The starting design was a 64-residue minibinder with three helices, set against a peptidase from a viral metagenome, or possibly one domain of it.

Target: MQIVTKQGVWIAVVNDWFLWFCKCLDEVWERWGNTPTITSAADGKHMEGSFHYINQAWDLRVWGLRDPAAMAKDLKEKLEEDGNEWRVLFGDEWHRDHMHVEVHPK

Starting binder: QTKTEKVAEDPEYRSELVAHILKQQIENMKGKEEKFAELLERNKDLMSDDDYEEVVAEFKKALQ

This is the structural model for those sequences.
Amino acid sequence: MQIVTKQGVWIAVVNDWFLWFCKCLDEVWERWGNTPTITSAADGKHMEGSFHYINQAWDLRVWGLRDPAAMAKDLKEKLEEDGNEWRVLFGDEWHRDHMHVEVHPK
Amino acid sequence: QTKTEKVAEDPEYRSELVAHILKQQIENMKGKEEKFAELLERNKDLMSDDDYEEVVAEFKKALQ
């Protein structure tokens, strides 16, 4: 278990999606030789209607990752093994300095 | 049974992860100690007695 939360991060709810997210995150980041850092959960300021406010989204540090674009792809593939839609956003206009993960349960 | 459900029903992994996350939240709880205590009690049943007691001990130490 190597997941780190950045100072100021607040995990307000530990739900089943968070447990699955953490399992996938640990497995994928270990494969790439990186330590996963959660940089935002329910804390901070997000857009109105954000999945962060309903404990269905988490942000990850991208600084220092081996290959953030490839890792985002691997993480999404792993997460979706649970049958839900997961969005892993990195590299677009809004997600250059972090990776954003959210779950859309079916 | 989905993979999410399988993970949530794995008592050893669940306990290890929840305890690990709660210990990290102790580092972030300044000014939120009562909210952390509520979070800890809300998640007590997700942890083994040993893991829960370890988190409680760290919480008490951080309050000193």
């Amino acid at each position: 278990m190597q997941i780190v939360t950045k100072q100021g991060v607040w995990i307000a709810v530990v739900n089943d999606w968070f447990l699955w997210f953490c399992k996938c995150l640990d497995e994928v980041w270990e494969r790439w030789g990186n330590t996963p850092t959660i940089t935002s959960a329910a804390d901070g300021k997000h857009m109105e209607g954000s999945f962060h406010y309903i404990n269905q989204a988490w942000d990850l540090r991208v600084w220092g990752l081996r290959d953030p674009a490839a890792m985002a792809k691997d993480l999404k593939e792993k997460l979706e093994e649970d049958g839900n839609e997961w969005r892993v956003l990195f590299g677009d206009e809004w997600h250059r300095d972090h990776m954003h993960v959210e779950v859309h349960p079916k | 049974q989905t993979k999410t459900e399988k993970v949530a029903e794995d008592p050893e992994y669940r306990s290890e992860l929840v305890a690990h996350i709660l210990k990290q939240q102790i580092e972030n709880m300044k000014g939120k100690e009562e909210k952390f205590a509520e979070l800890l009690e809300r998640n007590k049943d997700l942890m083994s007695d040993d893991d829960y007691e370890e988190v409680v001990a760290e919480f008490k130490k951080a309050l000193q």

The binder's first helix lay against the target helix carrying D16, L19, W20 and K23, and also reached E81 and D82. Its second helix ran from that same target helix along the extended N-terminal stretch, M1 to I11, while the following loop and third helix covered the target's W10, A12 and V14. All structures and binding outcomes here came from prediction, and nothing was measured experimentally. Each step changed the binder, starting from the best design so far, called the baseline.

## Step 1: T4H and Y13A

With T4H and Y13A, the modelled interface deteriorated. Binder T4 had nestled among the target's D16, W17, W20 and D82, hydrogen bonding to D82; histidine kept only D16 and W17. Binder Y13 had touched the target's M1 and K23 and hydrogen bonded to the backbone of L19 and K23, whereas alanine made no lasting contact. Either loss could have been responsible.

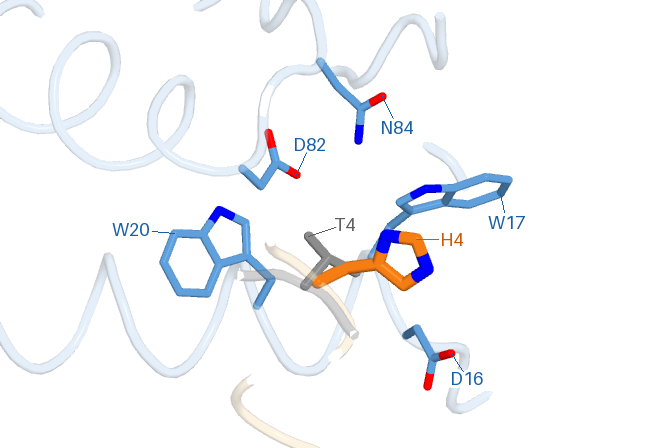
T4H beside target D16, W17, W20 and D82, with the old side chain gray, the new one orange and target residues blue. Dashes in these pictures mark polar contacts in a single prediction; a bond that most other predictions lack is treated as absent in the text.

## Step 2: L17V

L17V improved the modelled interface and became the baseline. Valine, in the second helix, met the same target residues as leucine: M1, L19 and C22. Nearby, binder Y13 traded packing against target M1 for L19, and binder E16 gained a hydrogen bond to the M1 backbone. The shorter side chain may have let its neighbors settle more comfortably.

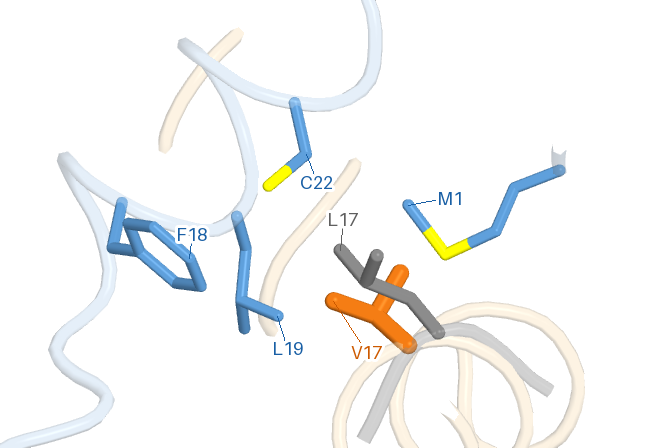
L17V with target M1, F18, L19 and C22.

## Step 3: V7M and V18M

Together, V7M and V18M were computed to be strongly unfavorable. Binder V7 had rested on the target's L19, W20 and K23, and methionine lost L19. At binder position 18, methionine turned a glancing contact with target V14 into proper packing. A poorer fit at position 7 was a plausible cause, though neither change was tried alone.

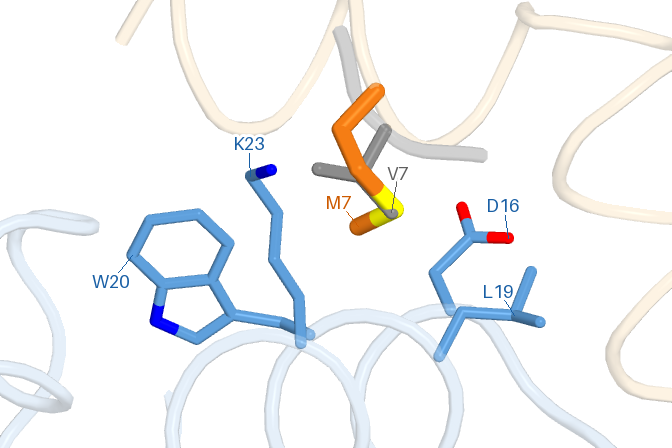
V7M with target D16, L19, W20 and K23.

## Step 4: K32R and K35L

K32R and K35L left the modelled interface about level, and the baseline stood. Arginine in the binder's loop leaned on target W10 as lysine had, and position 35 in the third helix only grazed that ring with either side chain.

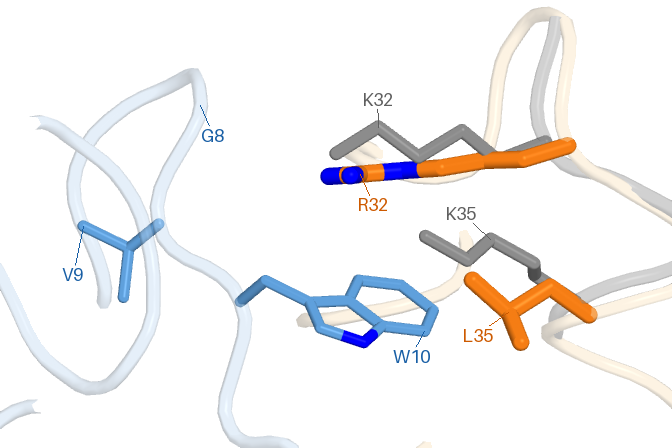
K32R and K35L near target G8, V9 and W10.

## Step 5: T4V

T4V was computed to be unfavorable. Valine, nearly the same shape as threonine, kept the packing against target D16, W17, W20 and D82, but had no hydroxyl to offer D82. That comparison suggested that the site valued a hydrogen bond donor as well as a compact shape.

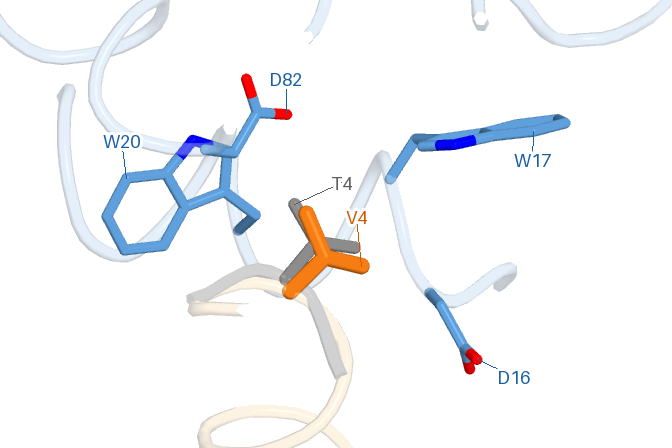
T4V with target D16, W17, W20 and D82.

## Step 6: K3V and V17I

The pair K3V and V17I made little computed difference and was not kept. Valine at binder position 3 gave up the salt bridge to target E81 and picked up D16 and W17. Binder T4 switched its hydrogen bond from target D82 to D16, and isoleucine at position 17 added contact with target K23. The first helix seemed to have found an alternative seat of similar quality.

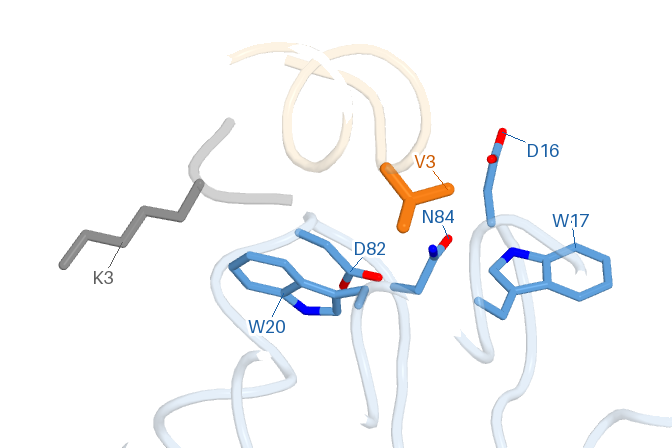
K3V near target D16, W17, W20 and D82, with the old binder laid onto the new pose.

## Step 7: A8N and Q24W

The modelled interface deteriorated sharply with A8N and Q24W. Binder Q24 had hydrogen bonded to both the backbone and side chain of target T5; tryptophan lost those bonds and lay against V4. Asparagine at binder position 8 gained a hydrogen bond to target D16 and contact with L19, while binder V7 and Y13 lost interactions with L19. Either end could have done the damage.

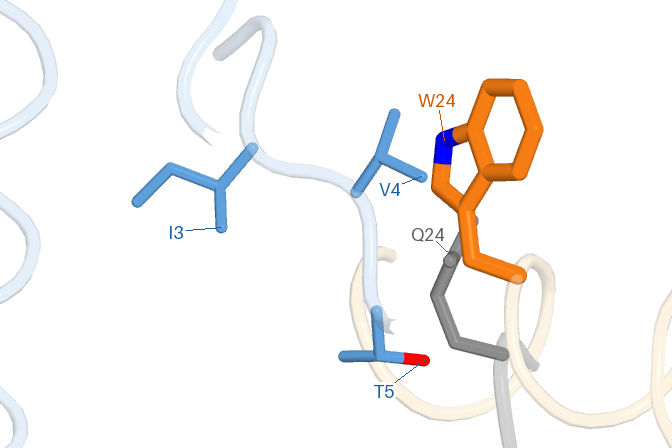
Q24W with target I3, V4 and T5.

## Step 8: R14Q and Q24G

R14Q with Q24G was computed to be highly unfavorable. Binder R14 had lain against target L19, which glutamine scarcely reached. Glycine at position 24 abandoned the hydrogen bonds to target T5, and it also tends to destabilize helices. Both replacements of Q24 had thus removed the same polar link, though each came with another change.

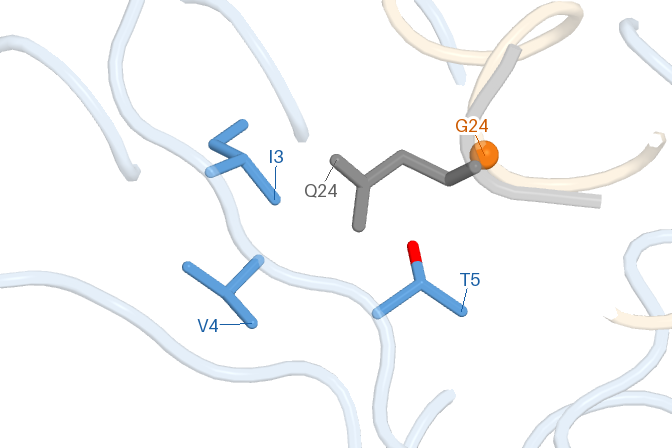
Q24G with target I3, V4 and T5.

## Step 9: N28W

After N28W, the modelled interface was essentially as good as before, and the baseline remained. Tryptophan kept the binder's contact with target Q7 but lost asparagine's hydrogen bonds to the backbone of K6 and V9. New packing of binder V18 on target V14 and binder L39 on target A12 may have compensated.

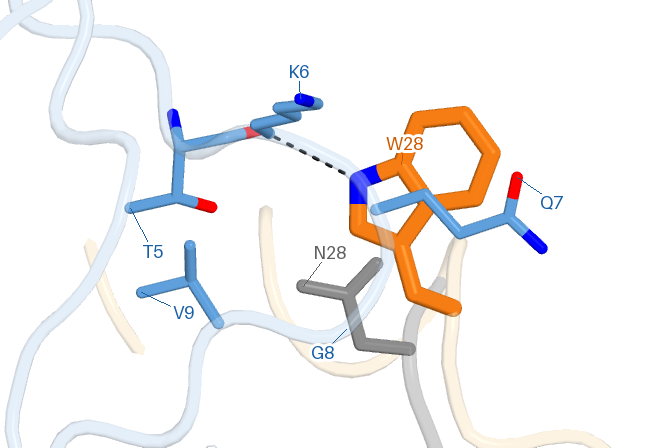
N28W beside the target loop from T5 to V9.

## Step 10: R14L

R14L alone made the modelled interface deteriorate badly. Leucine still touched target L19, so the local contacts did not explain the result. Farther off, binder T4 lost its packing and hydrogen bond with target D82. Arginine may have helped position the first helix, or its charge may have suited this acidic part of the target.

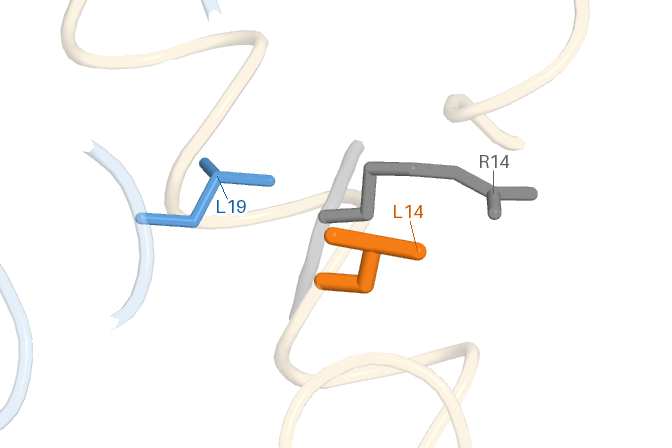
R14L with target L19.

## Step 11: N28F and K32Q

N28F and K32Q were computed to be roughly neutral and were set aside. Like tryptophan, phenylalanine kept contact with target Q7 without the backbone hydrogen bonds. Glutamine at binder position 32 let go of target W10, while binder K35 moved into contact with it. Both positions appeared tolerant.

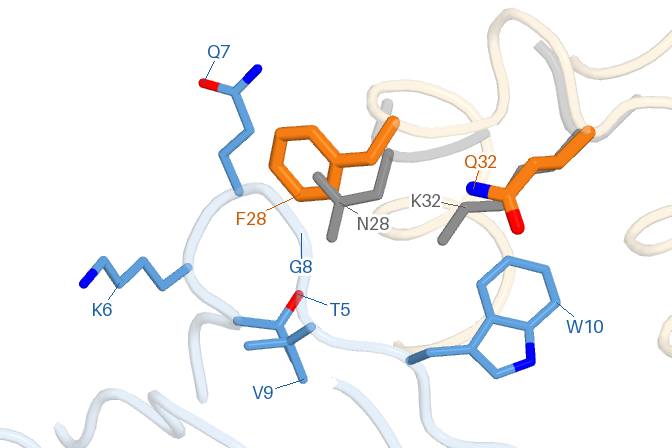
N28F and K32Q beside target residues T5 to W10.

## Step 12: H20M and N28D

H20M and N28D were computed to be favorable, and both entered the baseline. Histidine had touched target M1 and hydrogen bonded to the I3 backbone. Methionine stretched along M1, Q2 and I3, and binder Q24 took over the bond to I3. Aspartate stayed against target Q7 and bonded to the G8 backbone instead of K6 and V9, as suits a side chain that accepts hydrogen bonds. The two contributions could not be separated.

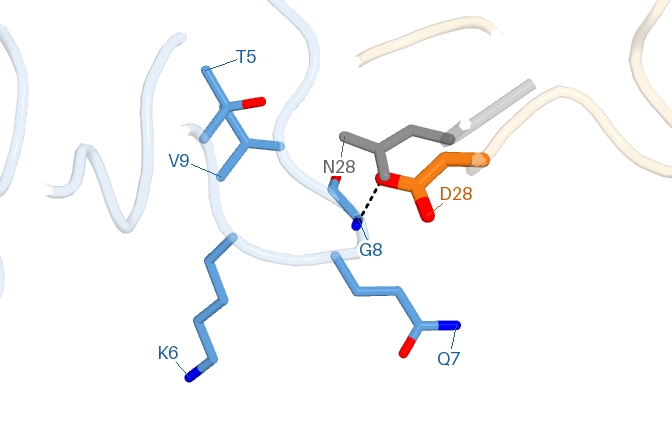
N28D beside the target loop from T5 to V9.

## Step 13: Q25M and F36V

With Q25M and F36V, the modelled interface improved, giving a new baseline. Binder Q25 by then only packed against target W10, and methionine reached both W10 and I11, a sensible match for two hydrophobic side chains. Valine at position 36 kept phenylalanine's contact with W10 using less bulk, and binder D28 gained a hydrogen bond to target Q7. The gain could have come from either change or both.

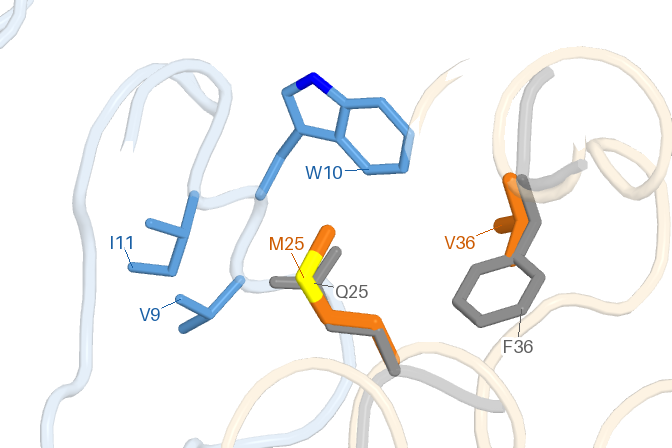
Q25M and F36V with target V9, W10 and I11.

## Step 14: V7F and R14K

A steep deterioration of the modelled interface followed V7F and R14K. Like methionine earlier, phenylalanine at binder position 7 kept target W20 and K23 but lost L19, hinting that larger side chains fitted poorly. Lysine at position 14 preserved both the charge and the contact with L19, yet the pairing left open whether it could stand in for arginine.

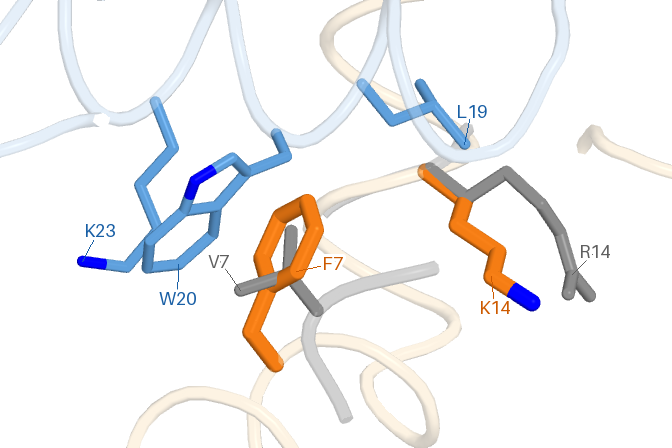
V7F and R14K with target L19, W20 and K23.

## Step 15: Y13Q

Y13Q was computed to be very unfavorable. Glutamine still touched the target's M1 and K23, but lost the packing on L19 and the hydrogen bonds to the L19 and K23 backbone. Binder K3 also came away from target W20 and E81. Tyrosine probably worked by holding its hydroxyl against that backbone on a rigid ring, something neither glutamine nor alanine could copy.

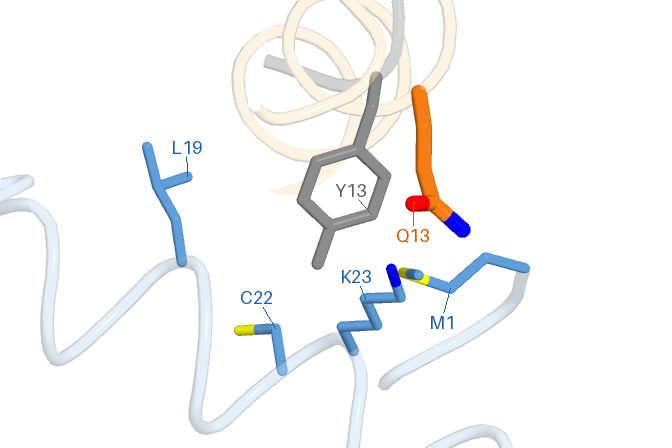
Y13Q with target M1, L19, C22 and K23.

## Step 16: T4D and V36E

T4D and V36E caused the modelled interface to deteriorate greatly. Aspartate at binder position 4 lost target D16 and W17 and put a negative charge beside D82, where threonine had made a hydrogen bond. Glutamate at position 36 no longer held target W10. Both acids looked ill suited to their surroundings, and their effects were not isolated.

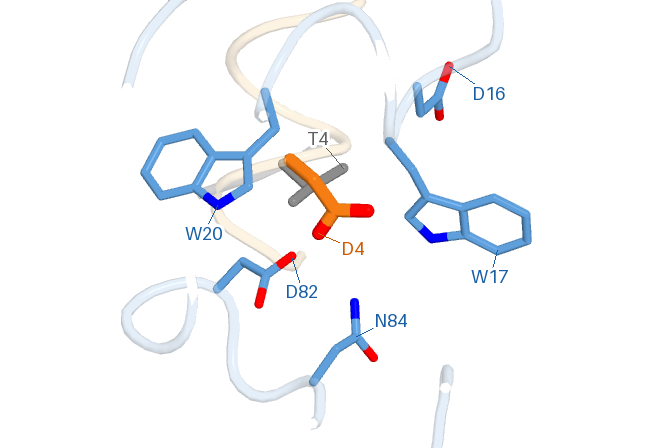
T4D with target D16, W17, W20 and D82.

## What the target wanted

The best design came from step 13 and carried L17V, H20M, Q25M, N28D and F36V. Its interface was confidently predicted, and computed to be far better than the starting one.

Final binder: QTKTEKVAEDPEYRSEVVAMILKQMIEDMKGKEEKVAELLERNKDLMSDDDYEEVVAEFKKALQ

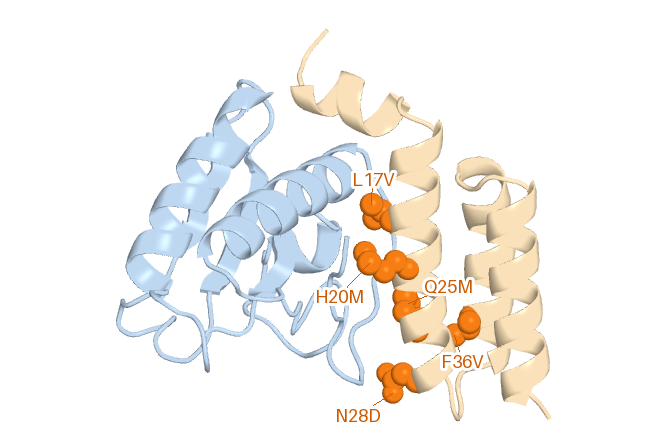
The final complex, with the target pale blue, the binder pale orange and the side chains that differ from the start as orange spheres.

Against the target's helical patch, the predictions favored threonine at binder position 4, compact and able to hydrogen bond to D82, tyrosine at 13 to engage the backbone of L19 and K23, and arginine at 14 beside L19. Single changes supported each of these, and also valine over leucine at 17. Valine at 7 looked preferable to larger residues, on paired evidence only.

Along the target's N-terminal stretch, the predictions favored binder Q24 bonding to I3 and T5, methionine at 20 over M1 to I3, and hydrophobic residues at 25 and 36 around W10, all judged from paired changes. Aspartate at binder position 28 was part of an improvement, but that position accepted aromatics too, and 3, 32 and 35 also seemed forgiving. The predictions argued for avoiding acids at binder positions 4 and 36, bulk at 7, loss of the hydroxyl at 4, and replacement of Y13, R14 or Q24.